Editing a nanobody against a Roseobacteraceae peptide-binding protein

The target is a peptide-binding protein from Roseobacteraceae, or possibly one domain of it: MRLLAILLCLWTLPVWATQEAWPALHDVSGVAAHDVLNIRQAPSASAPIIGSFEPDAQNIEVIRPDDHHGWGLINTGEGGGWVSLRFLTRQPGQWAGAMPPVAHCGGTEPFWFFEVTGETLSYDAMAGGARDYRITQSGPAQGRRDSFHMIAEGPQGAAIAALTARACSDGMSDRAYGLAVDLLLHGNDGWQHQTGCCSLSR

The starting nanobody, numbered sequentially along its chain: QVQLQESGGGLVQPGGSLRLSCAASGFTVSTSNLSWVRQAPGEGREWVSSIAAKGNPTYYADSVKGRFTIARDNVKNTLYLLMDSLKSDDTAVYYCARADVESFKISWGQGTQVTVSS

In silico complex, binder last:
Amino acid sequence: MRLLAILLCLWTLPVWATQEAWPALHDVSGVAAHDVLNIRQAPSASAPIIGSFEPDAQNIEVIRPDDHHGWGLINTGEGGGWVSLRFLTRQPGQWAGAMPPVAHCGGTEPFWFFEVTGETLSYDAMAGGARDYRITQSGPAQGRRDSFHMIAEGPQGAAIAALTARACSDGMSDRAYGLAVDLLLHGNDGWQHQTGCCSLSR
Amino acid sequence: QVQLQESGGGLVQPGGSLRLSCAASGFTVSTSNLSWVRQAPGEGREWVSSIAAKGNPTYYADSVKGRFTIARDNVKNTLYLLMDSLKSDDTAVYYCARADVESFKISWGQGTQVTVSS
Repeated sequence: MRLLAILLCLWTLPVWATQEAWPALHDVSGVAAHDVLNIRQAPSASAPIIGSFEPDAQNIEVIRPDDHHGWGLINTGEGGGWVSLRFLTRQPGQWAGAMPPVAHCGGTEPFWFFEVTGETLSYDAMAGGARDYRITQSGPAQGRRDSFHMIAEGPQGAAIAALTARACSDGMSDRAYGLAVDLLLHGNDGWQHQTGCCSLSR
Repeated sequence: QVQLQESGGGLVQPGGSLRLSCAASGFTVSTSNLSWVRQAPGEGREWVSSIAAKGNPTYYADSVKGRFTIARDNVKNTLYLLMDSLKSDDTAVYYCARADVESFKISWGQGTQVTVSS
């Protein structure tokens, strides 16, 4: 009886390689050219419409699904909205354990942001000053599917971003985020620690 | 296209008051978080105060708390900094700044000089 269970486990291994991760970028699919994909105030077809995507819209960041996995949370303007997942196709390479395509991270106490463009991490803040770092290493944490890092170096010292897939709020808007960040900056007076949220949207 | 223009700086004696203004255009002002930041000669930028798009919450650096008041007028698209009980340490160029949480960018005005001196 135990030998059959081992063989069944080996037969199911490919299913784990395609396990969904959130947040992830999606494209609109299955919407007629003369129609739109509605954005709703709640995860229900009867909820008020608050916006729309065009049938060919691309690079839509879905933060998380609702409890029943029928609806995806997205940002629209300063707050969140819900779209039917049946009209979204996940972009390739965004599965559990894969490094998400992080575009921006930021915090609000006080405001700081960084943008990722290729191997460049461009940082700015209300305190200190703007500076660029070159990313020398990034990827998932060992043995984890929900934790990631970027290590970057610049003339003023190192920047280390540790990212975790979990609910995150910037404390200043109604926008939702699915990645939290701990940013460590090395400078003249030692290490500084800032926290914030990340987005995959450009 | 983002435009931030500060005014209201000048020379004032210790214990005096000033009101700074920032005229904002080229973005949806009523939905933007706005801040004041200052820079004294030979120093890095020091964050002073922030106000959320809806007018609350407001935040202050410890160095100005209780003396400075941030306010906004979304009809006039104007940010204010009311400065009371001014000290010589408040001497700096004061900048209006917009942090855009949608694009993750900070935009800056040209600055207005505040000098607190006998």

All complexes here are modelled, and every binding outcome is a prediction drawn from them, not a measurement.

The first mutant changes the binder's N to S at position 33 and S to V at position 103, which keeps predicted affinity about the same. Serine 33 lies against target F111 and M172 as asparagine does, and either residue at 103 only grazes target H104. The starting design stays.

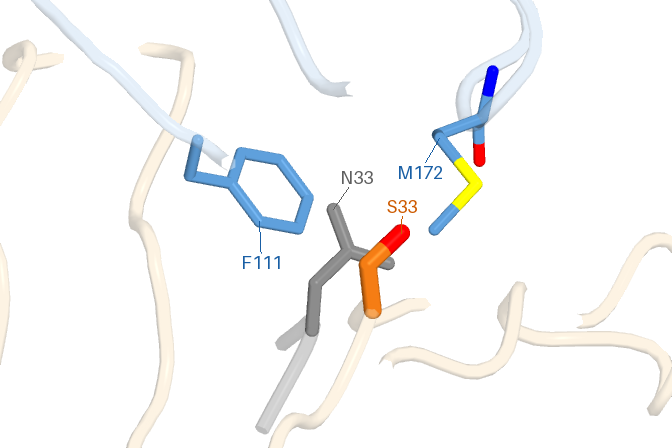
N to S at position 33, with the old side chain gray, the new one orange, and target F111 and M172 blue. Only one of the repeated predictions is pictured each time, with dashes for its possible hydrogen bonds; a bond that most other predictions lack is treated as absent in the text.

For A to W at position 99 with V to R at position 101, both in CDR3, the predicted call is worse. R101 gains a salt bridge to target E78, but W99 trades target F113 for T108, and binder N33, R45 and W47 each lose a contact. The larger pair may unseat its neighbours, and it is dropped.

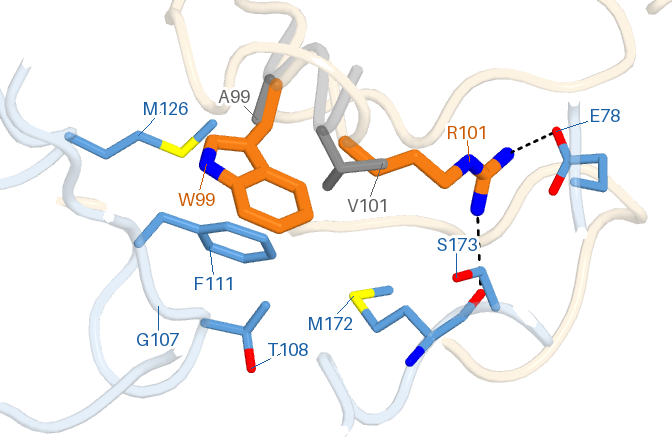
A to W at position 99 and V to R at position 101, near target E78, T108, F111 and M172.

Changing F to Y at position 104 leaves modelled binding essentially unchanged. The tyrosine hydrogen-bonds to target S199 and still rests on H104 and F113, but leaves C105. Gain and loss may cancel, and the binder keeps F104.

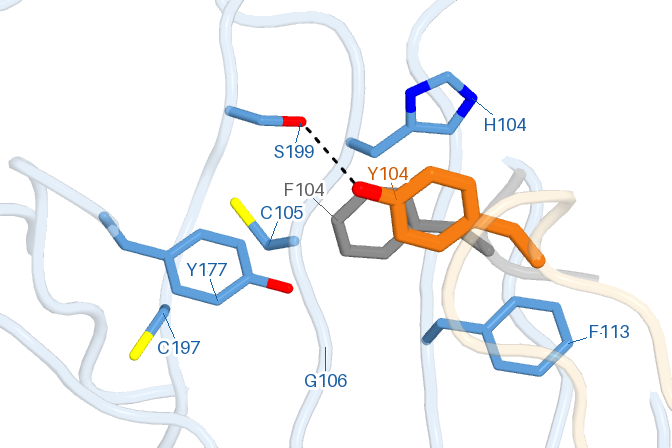
F to Y at position 104, among target H104, C105, F113 and S199.

The mutant with A to S at position 52 is expected to keep roughly the affinity of the best design so far. Both small CDR2 side chains touch target M172, and the hydroxyl finds no new partner. Alanine stays.

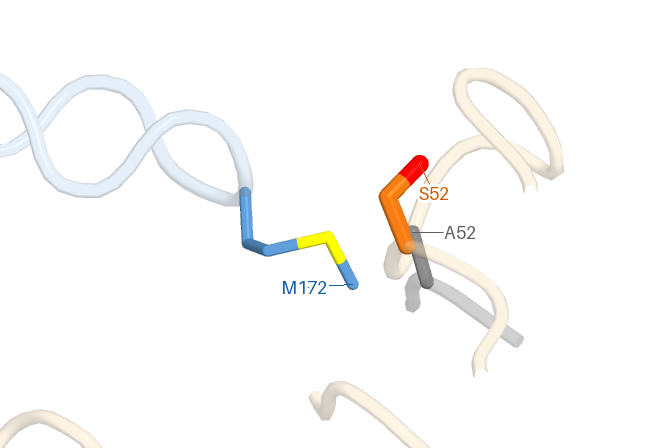
A to S at position 52, beside target M172.

With S to H at position 32, the model looks like neither a better nor a worse binder. Neither residue at this CDR1 site holds a steady contact with the target, and the edit is set aside.

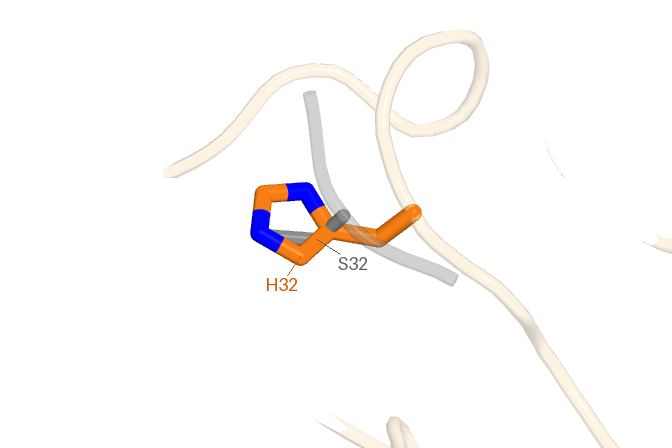
S to H at position 32, with no target residue near enough to draw.

After P to Y at position 57, the interface is predicted to be more stable. The contacts do not readily explain this: proline brushes target M172, and tyrosine has no steady partner. Elsewhere, binder A97 meets target M126 and binder V101 meets target F113, while other contacts lapse. Replacing a rigid proline may let CDR2 settle differently. This becomes the best design so far.

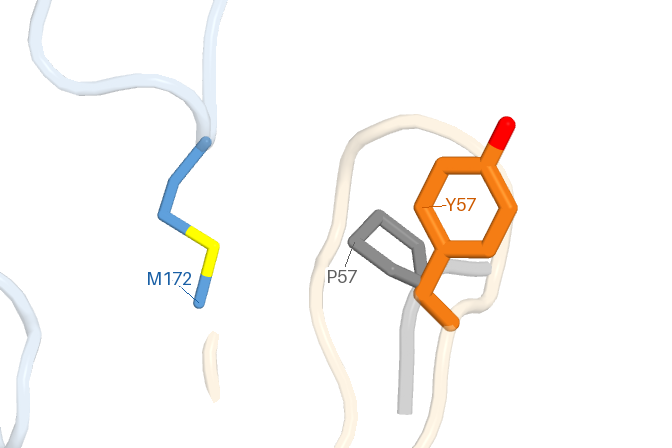
P to Y at position 57, with target M172.

Changing D to R at position 100 lowers predicted affinity. Both residues only skim the target, but binder N33, Y59 and A99 lose their packing on target F111, M172 and F113, respectively. The charge reversal may disturb CDR3 enough to outweigh gains elsewhere, so aspartate stays.

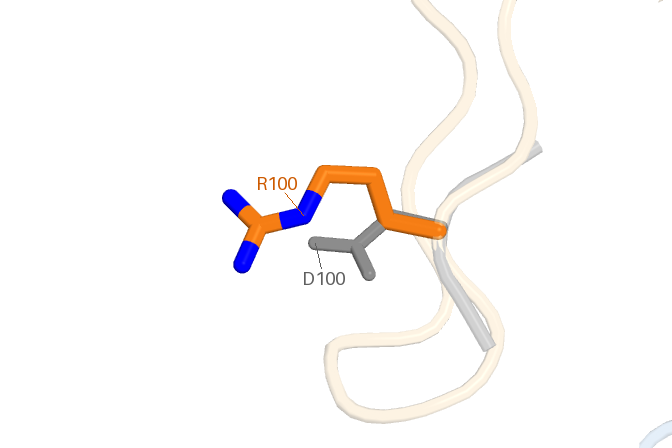
D to R at position 100, with no target residue within drawing range.

For S to L at position 35 with F to L at position 104, the computed verdict is far worse. Beforehand, S35 touches target M126, and F104 fills a patch that includes target H104, F113 and Y177. The mutant cannot be placed reliably on the target and is discarded. Crowding at 35 or loss of the ring at 104 could be responsible.

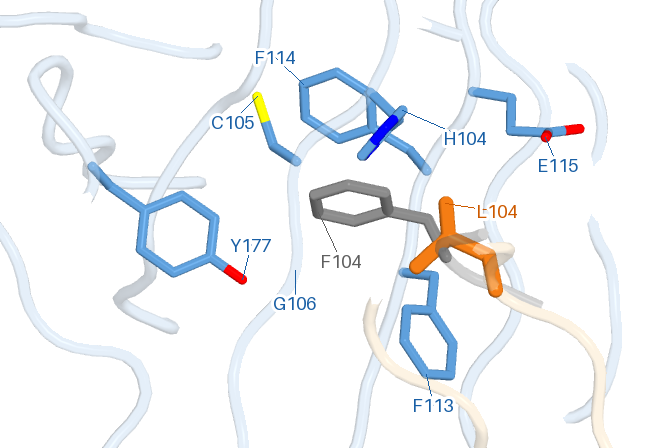
F to L at position 104, with target H104, F113 and Y177.

Together, K to S at position 54 and A to V at position 97 greatly weaken predicted binding. Serine loses the lysine's salt bridge to target D174, while valine puts a branched side chain against target M126. Either could be costly, and neither is kept.

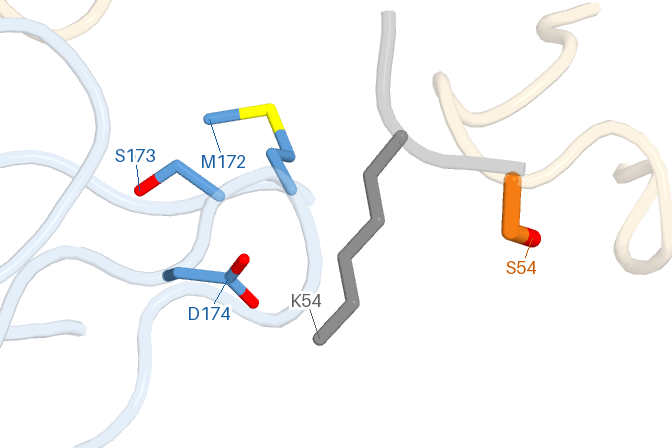
K to S at position 54, near target M172, S173 and D174.

The mutant with A to I at position 52 and E to A at position 102 is expected to gain affinity. Isoleucine offers target M172 more nonpolar surface. Alanine leaves target G77, still touches R175, and removes a negative charge near the target's acidic E78. Either edit may account for the gain, and both enter the best design so far.

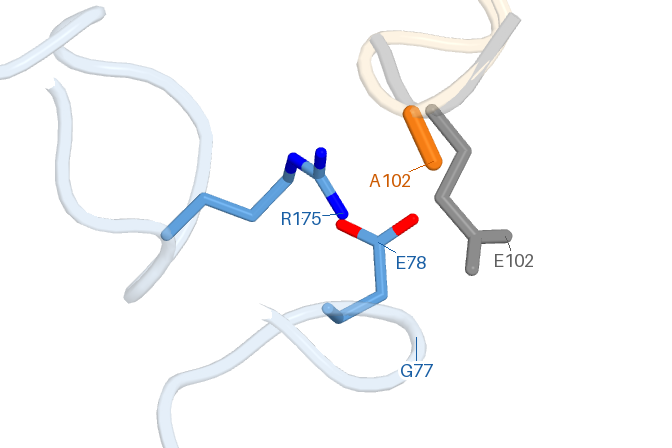
E to A at position 102, near target G77, E78 and R175.

With K to L at position 54 and K to I at position 105, the model looks like a far worse binder. Leucine still lies against target M172 and S173, but loses the salt bridge to D174 and the hydrogen bond to the S173 backbone. Position 105 makes only glancing contact either way. The lost polar bonds are a plausible cause, though the edits are not separated. Both lysines stay.

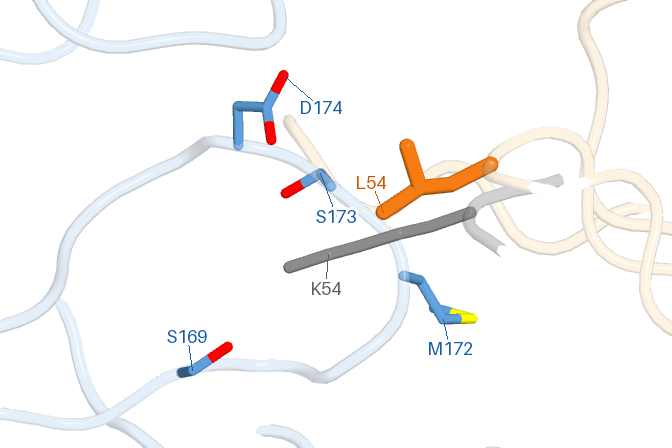
K to L at position 54, beside target M172, S173 and D174.

After A to L at position 97, the modelled interface is far less stable. Leucine touches target M126 as alanine does, but binder R45 loses its packing on target A127 and G128, and binder Y59 leaves target E109. There seems to be little spare room here, and alanine remains.

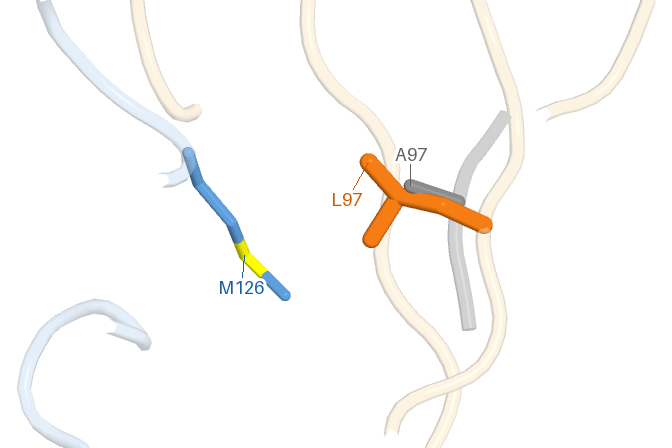
A to L at position 97, against target M126.

Changing K to M at position 105 sharply lowers predicted affinity. Both side chains merely graze target F111 and F113, so the contacts offer no explanation. Lysine is retained, and the result cautions against blaming position 54 alone when both lysines are replaced.

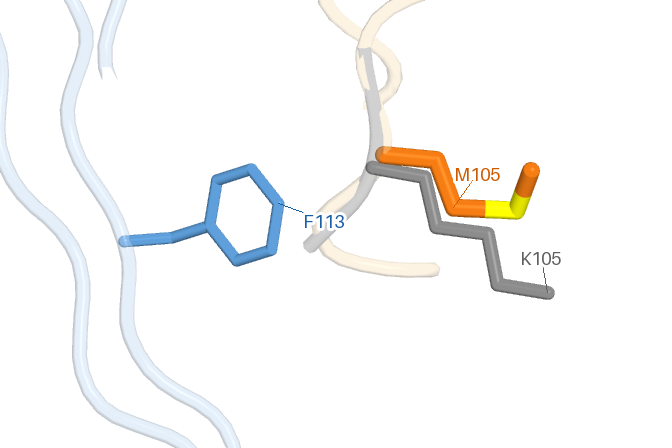
K to M at position 105, near target F113.

For I to S at position 52 with A to E at position 102, the predicted call is far worse. Serine presents less nonpolar surface to target M172. Glutamate forms a salt bridge with target R175 but also sits close to the like charge of target E78, which may offset it. The pair roughly reverses the earlier edits at these positions and is rejected.

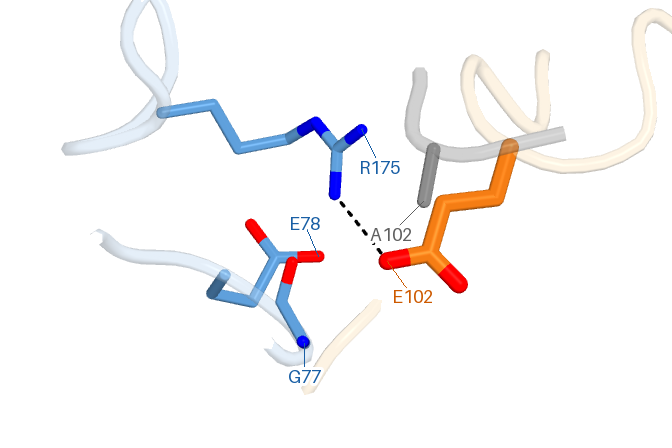
A to E at position 102, with target G77, E78 and R175.

Changing N to G at position 33 weakens computed binding. Asparagine rests on target M172, which glycine scarcely reaches, and binder K54 loses its hold on target S173. Since serine is tolerated in the first mutant, having a side chain here may help seat this target loop. Asparagine stays.

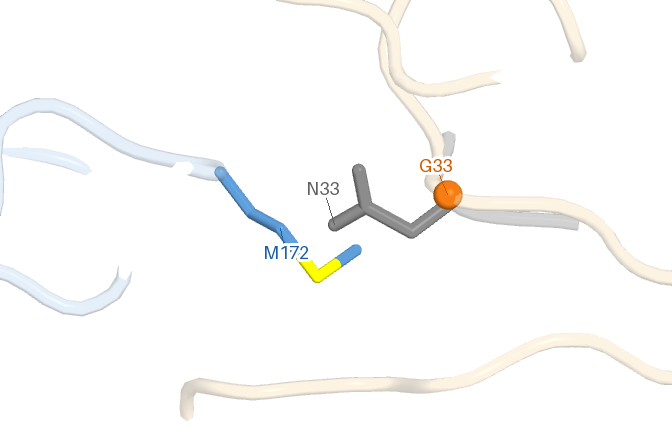
N to G at position 33, beside target M172.

The mutant with F to Y at position 104, now made alongside I52, Y57 and A102, is expected to gain affinity. Tyrosine again hydrogen-bonds to target S199 and keeps H104 and F113, while giving up C105, G106 and Y177. The same edit is neutral in the starting design, so the hydroxyl's value seems to depend on the rest of the binder. This becomes the best design so far.

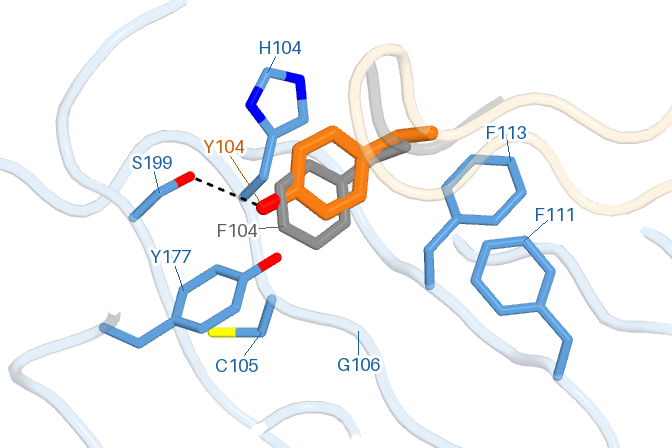
F to Y at position 104, among target H104, F113, Y177 and S199.

With A to R at position 97, the prediction is a far worse binder, and no dependable bound arrangement emerges. A long, charged side chain probably cannot fit where alanine meets target M126, in keeping with the leucine result. The edit is dropped.

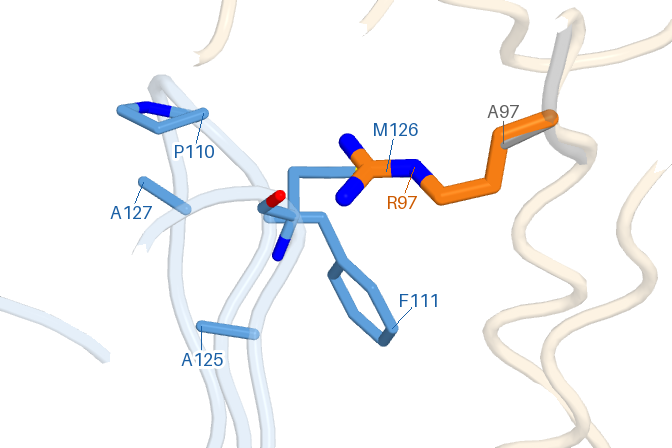
A to R at position 97, laid onto the earlier design's pose, near target P110, F111 and M126.

After Y to F at position 59, the modelled interface is about as stable as before. Either ring leans on target E109, suggesting that the hydroxyl adds little. Tyrosine stays.

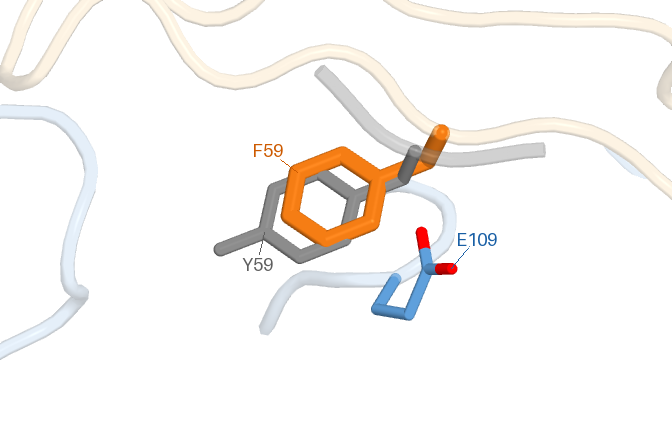
Y to F at position 59, against target E109.

The best design overall carries A to I at position 52, P to Y at position 57, E to A at position 102 and F to Y at position 104, and is predicted to bind far better than the start. Its sequence is: QVQLQESGGGLVQPGGSLRLSCAASGFTVSTSNLSWVRQAPGEGREWVSSIIAKGNYTYYADSVKGRFTIARDNVKNTLYLLMDSLKSDDTAVYYCARADVASYKISWGQGTQVTVSS

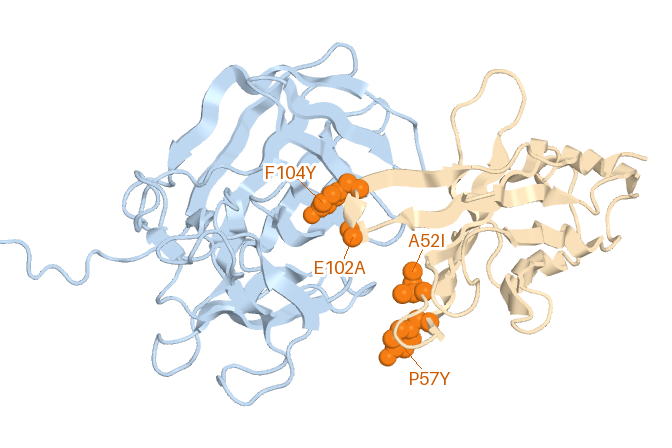
The final complex, with the target pale blue, the binder pale orange, and side chains that differ from the start as orange spheres.

The predictions favor a binder that encloses two target methionines. Around target M126, they favor small S35 and A97 beside nonpolar V37, I106 and W108. Around target M172, they favor a side chain at 33, with nonpolar I52 and V101 alongside. The target's aromatic F111 and F113 are covered by binder A99, I106 and a ring at 104, where tyrosine also reaches target S199. Binder K54 and R45 supply positive charges for target D174 and D124, though R45, like the other framework contacts, is never varied.

The predictions also favor Y57 and K105, for reasons the contacts leave unclear, and alanine over glutamate at 102, judged only together with isoleucine at 52. They argue against larger residues at 97, glycine at 33, arginine at 100 and the bulky pair at 99 and 101. Every mutant lacking lysine at 54 or a ring at 104 also fares far worse, although each carries a second edit.